Scientist: What is the target?

Colleague: It is RuvA from the Microgenomates group, a subunit of the complex that drives Holliday junction branch migration.

Scientist: And the site? We start with a 64-residue minibinder.

The target sequence is MIGLLNGKVAYYNSVYLLLDVGGVGYKVIISQGVQKNLKNIGQSLFLHIYTHVREDLLELYGFLHRDDLELFEMLLSVSGVGPKTAMSIFSKGQSKDIVTAIASADTDFFTAVPRLGRKNAQKIIIELKNKVGGSKDIDLKGLDDKESQEILSALKTFGFTTGEIKESLKSITDKNISTDKKIKLALQFLGK

The starting binder is MSLRELVEKAYAFAGGDVEFTKLIVRVTLKVRYRRLRAAFGPGDYEEMEEEDYEEALRILRRLQ

Structure prediction before any mutation:
């Protein structure tokens, strides 16, 4: 995959640019924010790159700042949000505007984006709010034994909170069952 | 975490056990949509949850 490109602008329009890197012209899809920073053909430009590959598709998405690329990748982590949709969000506002909209649950910011419905707008806000808010997970030291700490760590990988998992583990009264069975009981409790 | 990532991680975690994978995915999606309802009030969350679960099952079939 291509993670960065450093070259000279050979062509651009409102959607993409061609970046000449050692005689190879890379087609890079850009936001309006990136496009507005282009002054003229031949200018030097460094871009952080997201490489999108499918069986019949290779696309490059370019960003001026690493934080923009990181936010783009966070948007892609939300189901129903693809690279074109995430790039459309970047054309509605800068990274700071996007982060503010997530933190303040501003659904209207996202529903103003073409083809981004209320369903996906709400998913973006709820799934990313904790990531942009800077909240840290609760310390594992509140658990009584190593097995409970291991179950907590495993279930956190699926996005359950420490509080949710601890409550589910308290519901298990039989300590003479396998770890797998405890995890299944905890999941059943979380799913109530 | 994307739906694809969820299914792949659940499948690996379950050691390829399809029913255990389905349980992890189902509960994760249910908790996600409960959070949406709590944050935004009434909506079509049951339909959205089932749509995501059906797509998750399609992804899971490809891993088998």
């Amino acid at each position: 995959m291509i993670g960065l490109l450093n070259g000279k602008v050979a062509y651009y329009n409102s959607v993409y640019l061609l970046l000449d890197v050692g005689g190879v012209g890379y087609k890079v899809i850009i936001s309006q924010g990136v496009q507005k920073n282009l002054k003229n053909i031949g200018q030097s430009l460094f871009l952080h790159i997201y490489t999108h590959v499918r069986e019949d598709l290779l696309e490059l998405y370019g960003f001026l700042h690493r934080d923009d690329l990181e936010l783009f990748e966070m948007l892609l982590s939300v189901s129903g949000v693809g690279p074109k949709t995430a790039m459309s969000i970047f054309s509605k506002g800068q990274s700071k505007d996007i982060v503010t909209a997530i933190a303040s649950a501003d659904t209207d910011f996202f529903t103003a984006v073409p083809r981004l419905g209320r369903k996906n707008a709400q998913k973006i806000i709820i799934e990313l709010k904790n990531k942009v808010g800077g909240s840290k997970d609760i310390d594992l030291k509140g658990l009584d034994d190593k097995e409970s700490q291991e179950i907590l760590s495993a279930l956190k990988t699926f996005g359950f909170t420490t509080g949710e998992i601890k409550e589910s583990l308290k519901s298990i009264t039989d300590k003479n069952i396998s770890t797998d069975k405890k995890i299944k009981l905890a999941l059943q409790f979380l799913g109530k | 975490m994307s739906l694809r990532e969820l299914v792949e991680k659940a499948y690996a975690f379950a050691g390829g056990d399809v029913e255990f994978t389905k349980l992890i995915v189902r509960v994760t999606l249910k908790v996600r949509y409960r959070r949406l309802r709590a944050a935004f009030g009434p909506g079509d969350y049951e339909e959205m949850e089932e749509e995501d679960y059906e797509e998750a099952l399609r992804i899971l079939r490809r891993l088998q």

Colleague: The site centres on the target's C-terminal helices, including F158, I183, L187 and L190, and a loop bearing F160. The binder meets this largely nonpolar surface with its first two helices, while its third initially reaches target K119 and K123. All structures and binding effects here are computed predictions, with no experimental measurement behind them.

Scientist: Should A12V/K30R go into the affinity-maturation round?

Colleague: Yes, it is predicted to boost binding, and this mutant becomes the parent sequence. Binder position 12, in helix 1, makes no lasting target contact as alanine or valine in this comparison. Position 30, in helix 2, rests against target G191 as either lysine or arginine. The contacts don't explain the gain, and this pair alone can't tell us which replacement is responsible.

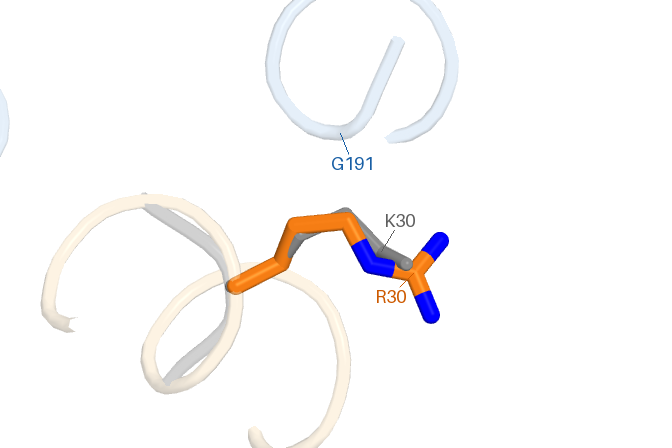
K30R beside target G191, with the old side chain in gray, the new one in orange and target residues in blue. The close-ups each come from a single predicted structure, whose polar contacts are dashed; only those that persist from model to model count as bonds in the text.

Scientist: If we introduced L6M/T28L, should we expect the binder to improve?

Colleague: No, expect a steep decline. Binder L6 in helix 1 lies against target F158, and methionine loses that contact. In helix 2, T28 only grazes target F158 and F160, whereas leucine packs against both. The binder also shifts, with its F20 moving from target I183 to L187 and its L23 leaving L187. The added bulk may displace the helices, but either replacement could be at fault.

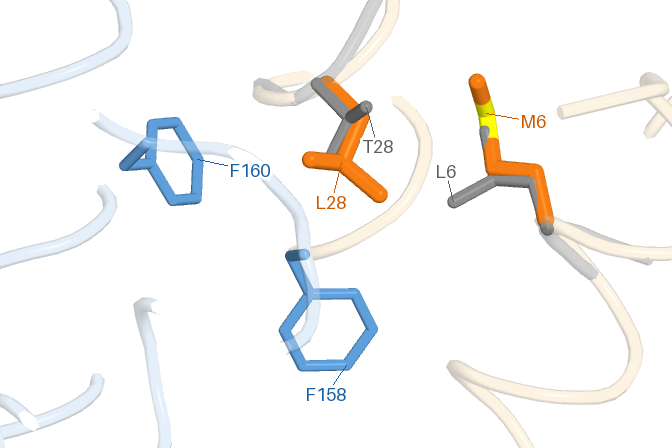
L6M/T28L with target F158 and F160, the old binder overlaid on the new pose.

Scientist: Is the V31E mutant worse at binding than the parent sequence?

Colleague: Yes, it is predicted to be far worse. Binder V31 in helix 2 sits against target F160. With glutamate, no reliable binding arrangement emerges, so I can't describe new contacts. A likely reason is the cost of pulling a charged group out of water and placing it against an aromatic ring.

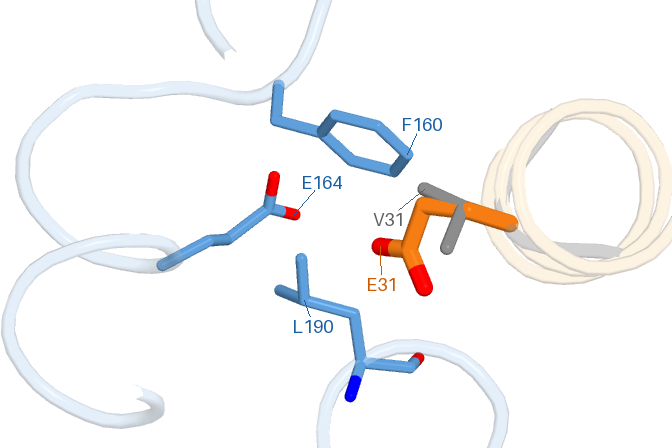
V31E overlaid on the earlier design's pose, with target F160, E164 and L190.

Scientist: Does L36R belong in the maturation round?

Colleague: Yes, the prediction is for stronger binding, so it joins the parent sequence. Binder L36 in helix 2 touches target Q122 in the starting design, but has no stable contact in the parent, and arginine makes none either. Elsewhere, binder A10 gains contact with target F158. Arginine may suit a water-exposed position better than leucine, though any benefit looks indirect.

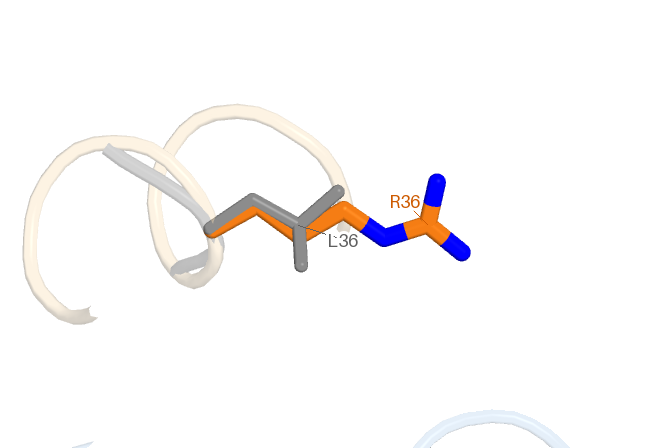
L36R, with the old binder overlaid on the new pose and no target residue near enough to draw.

Scientist: Would you expect V27T/A39F to improve the binder?

Colleague: No, I expect no meaningful change, and the parent stays. Binder V27 in helix 2 nestles among target F160, L187, L190 and G191. Threonine, which has a similar shape, loses G191 but keeps the rest and hydrogen-bonds to the backbone of L187. That bond may offset the cost of burying a hydroxyl. Binder position 39 stays clear of the target with either residue.

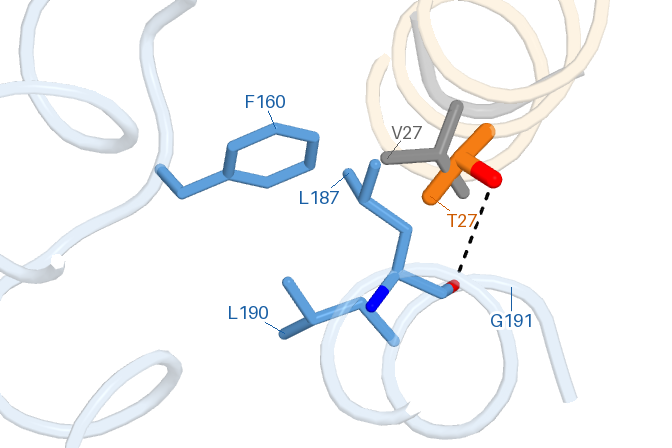
V27T among target F160, L187, L190 and G191.

Scientist: Does the E50D mutant bind less well than the parent sequence?

Colleague: No, the predictions are comparable. Binder position 50 lies in helix 3, and neither acid holds a contact with the target. Shortening the side chain while keeping its charge seems to matter little there, so we keep glutamate.

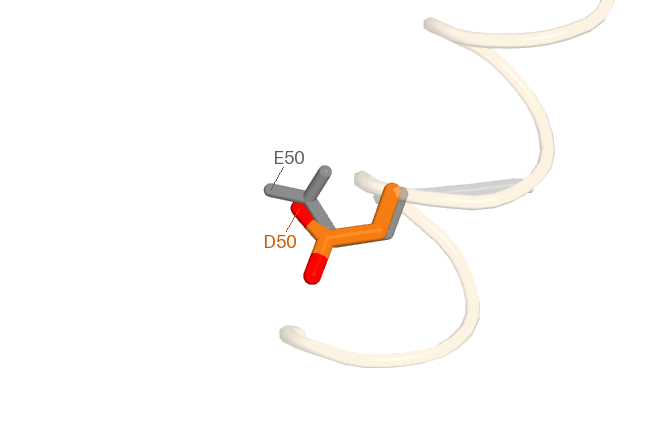
E50D, with the old binder overlaid on the new pose and no target residue within drawing range.

Scientist: Should we take A39K into affinity maturation?

Colleague: It's optional, since predicted binding seems unaffected, and the parent keeps alanine. Neither residue at this position in binder helix 2 engages the target, so the added positive charge finds no steady partner there.

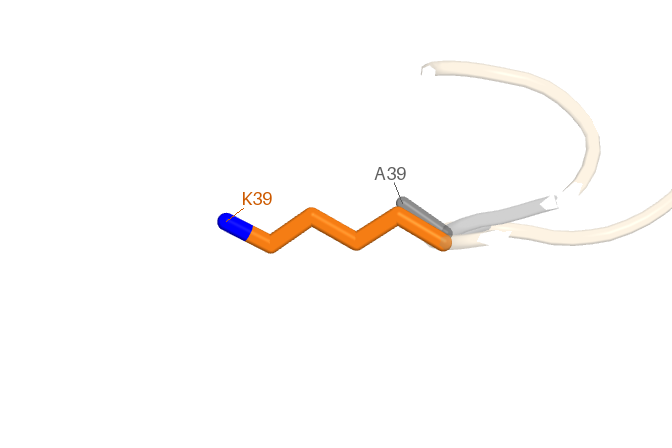
A39K, with the old binder overlaid on the new pose and no target residue close enough to show.

Scientist: If we made V31A, should we expect an improvement?

Colleague: No, expect a large decline. Alanine still touches target F160, as valine does, but binder R30 loses its contact with target G191. A single methyl group probably fills too little of the space against the ring. Together with V31E, this suggests that position 31 needs both nonpolar character and enough volume.

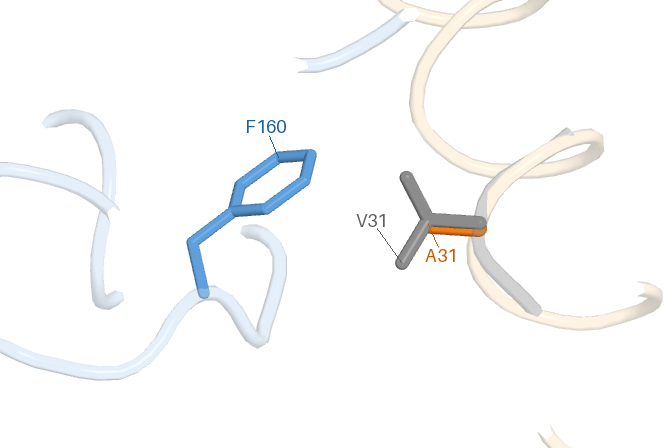
V31A beside target F160, the old binder overlaid on the new pose.

Scientist: Is the R30K mutant a weaker binder than the parent sequence?

Colleague: No, they're comparable in the predictions, and arginine stays. Both long, positively charged side chains lie against target G191. This reversal also isolates half of the first mutant. Since lysine serves about as well here, A12V is the likelier source of that earlier gain.

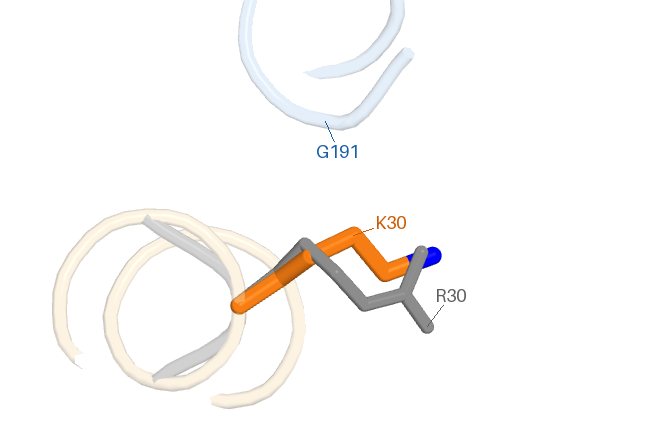
R30K beside target G191, the old binder overlaid on the new pose.

Scientist: Should L23D/R35H go into the maturation round?

Colleague: No, it seems to undermine predicted binding. Both positions are in binder helix 2. L23 packs against target K184 and L187, and the short, charged aspartate holds on to neither. R35 hydrogen-bonds to the backbone of target G159 and forms a salt bridge with E164, while histidine manages only a hydrogen bond to E164. Either loss could account for the decline.

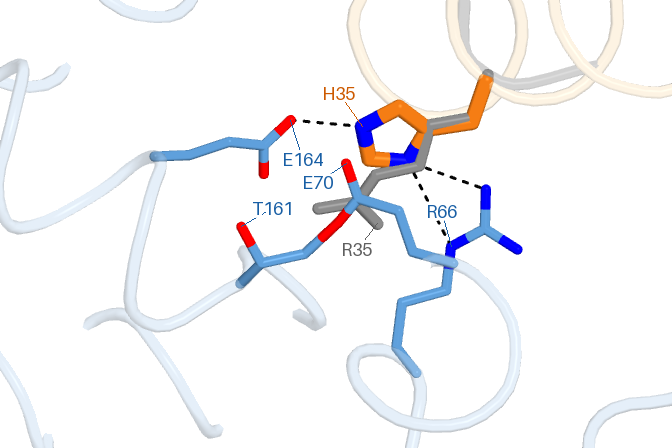
R35H with target R66, E70, T161 and E164, the old binder overlaid on the new pose.

Scientist: Should we expect F13M to make a better binder?

Colleague: No, expect about the same binding, so we don't adopt it. Binder F13 in helix 1 contacts target A154, F158 and I183. Methionine keeps A154 and F158 but gives up I183, while binder I24 picks up target L187. An aromatic ring appears dispensable here when another nonpolar side chain takes its place.

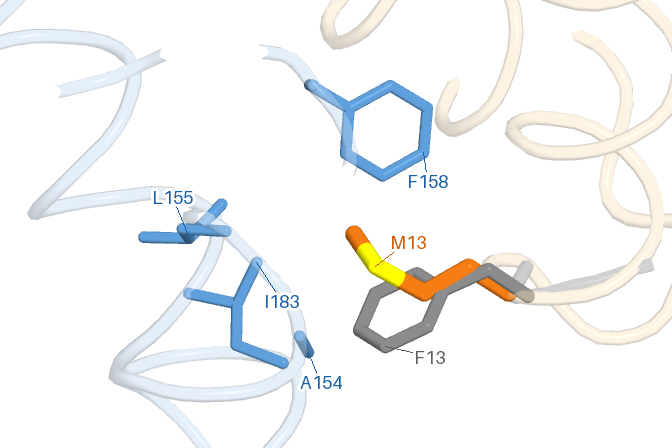
F13M with target A154, L155, F158 and I183, the old binder overlaid on the new pose.

Scientist: Does the A39M mutant fall short of the parent sequence?

Colleague: No, their computed binding is similar, and alanine remains. Like alanine, methionine forms no persistent target contact. With lysine also neutral, and phenylalanine neutral alongside V27T, binder position 39 looks tolerant of varied chemistry.

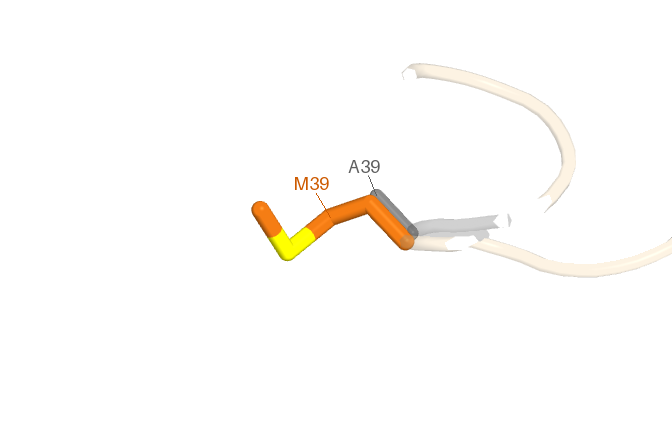
A39M, with the old binder overlaid on the new pose and no target residue near enough to appear.

Scientist: Is R30N one for affinity maturation?

Colleague: No, it is predicted to weaken binding. Binder R30 lies against target G191, which asparagine only brushes. Since lysine works as well as arginine, the position seems to favor a long side chain that can reach the target's C-terminal end. Positive charge may help too, as asparagine removes both length and charge.

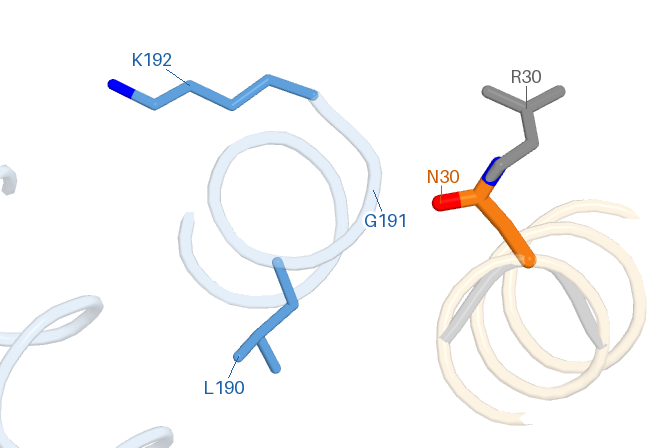
R30N with target L190, G191 and K192, the old binder overlaid on the new pose.

Scientist: If we introduced K9L/F20N, would you expect a gain?

Colleague: No, expect a sharp drop. In binder helix 1, K9 rests on target F158, and leucine keeps that contact and adds T157. In helix 2, F20 covers target D180, I183 and K184, whereas asparagine hardly reaches K184. Losing the ring's broad nonpolar surface is the more plausible cause, although the two replacements aren't tested separately.

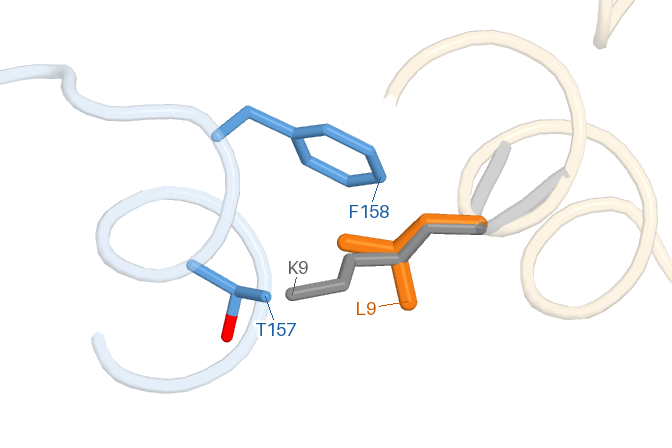
K9L beside target T157 and F158.

Scientist: Is the L6F/L23I mutant worse at binding than the parent sequence?

Colleague: Yes, much worse by prediction. Phenylalanine at binder position 6 still meets target F158. Isoleucine at 23 keeps target L187 but loses K184, and binder R30 comes away from target G191. Both replacements are hydrophobic, so the trouble may be shape, either the larger ring or isoleucine's branch close to the backbone. We can't assign it to one.

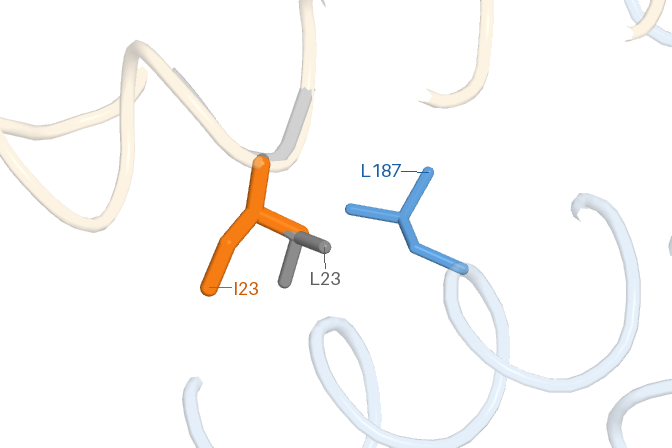
L23I beside target L187, the old binder overlaid on the new pose.

Scientist: Should F13L go into the affinity-maturation round?

Colleague: Yes, it seems to boost predicted binding, and it enters the parent sequence. Leucine retains phenylalanine's contacts with target A154 and F158 and trades I183 for A105. Binder I24 also gains target L187, but that happens with the neutral F13M too. What distinguishes leucine is the A105 contact, suggesting that its compact, branched shape fits better between these parts of the target.

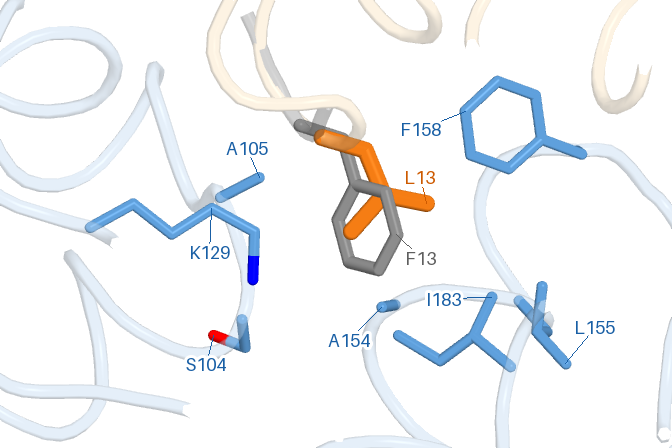
F13L with target residues including A105, A154, F158 and I183, the old binder overlaid on the new pose.

Scientist: With R35E, should we expect the binder to improve?

Colleague: No, expect a decline. Binder R35 loses its hydrogen bond to the target G159 backbone and its salt bridge with E164. Glutamate pairs with target R66 instead, but sits near the like charge of E164. The binder shifts, its R36 meets target L4, and contacts that binder Y11 and V12 make in the parent with target Q122, I125 and I126 disappear. The new salt bridge apparently can't make up for those losses.

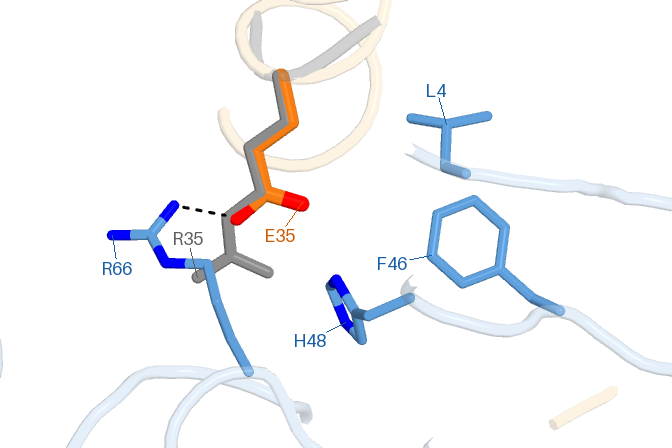
R35E with target L4, F46, H48 and R66, the old binder overlaid on the new pose.

Scientist: Does the R34G mutant bind worse than the parent sequence?

Colleague: No, they're predicted to be comparable, and the parent keeps arginine. Binder R34 in helix 2 hydrogen-bonds to the backbone of target L190, G191 and K192, and glycine loses all of that. Bonds to an exposed chain end may add little because water competes for the same groups.

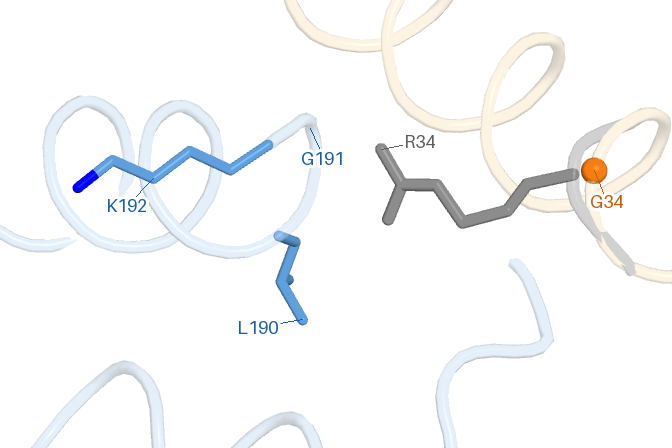
R34G with target L190, G191 and K192.

Scientist: Which design comes out best overall?

Colleague: The one carrying A12V/F13L/K30R/L36R, which is predicted to bind far better than the starting binder, with a confidently modelled interface.

Its sequence is MSLRELVEKAYVLAGGDVEFTKLIVRVTLRVRYRRRRAAFGPGDYEEMEEEDYEEALRILRRLQ

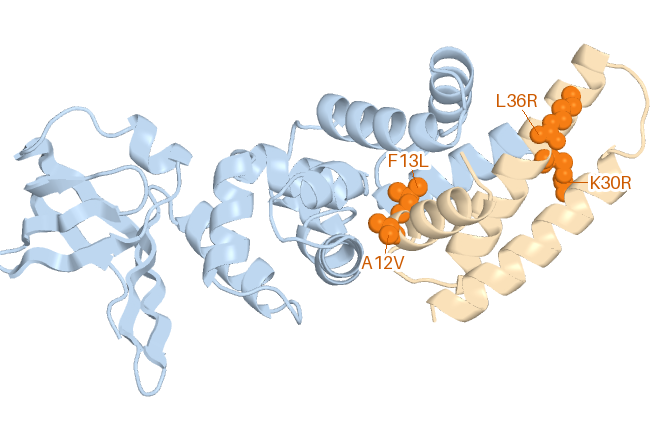
The whole final complex, with the target in pale blue, the binder in pale orange and side chains that differ from the start as orange spheres.

Scientist: So what does this target want from a binder?

Colleague: The predictions favor closely fitted nonpolar side chains. In binder helix 1, that means leucine at 13 against target A105, A154 and F158, and probably valine at 12, which in the final model touches A105, Q122, I125 and I126. In helix 2, they favor valine at 31 against target F160, and a small branched residue at 27. Binder L6, F20 and L23 look worth keeping, though that evidence comes only from paired replacements.

Around that core, the predictions favor arginine at binder position 35 facing target G159 and E164, arginine or lysine at 30, and arginine over leucine at 36. Positions 34, 39 and 50 tolerate the replacements tried. Avoid shrinking or charging position 31, putting a short polar residue at 30, or placing an acid at 35 beside target E164.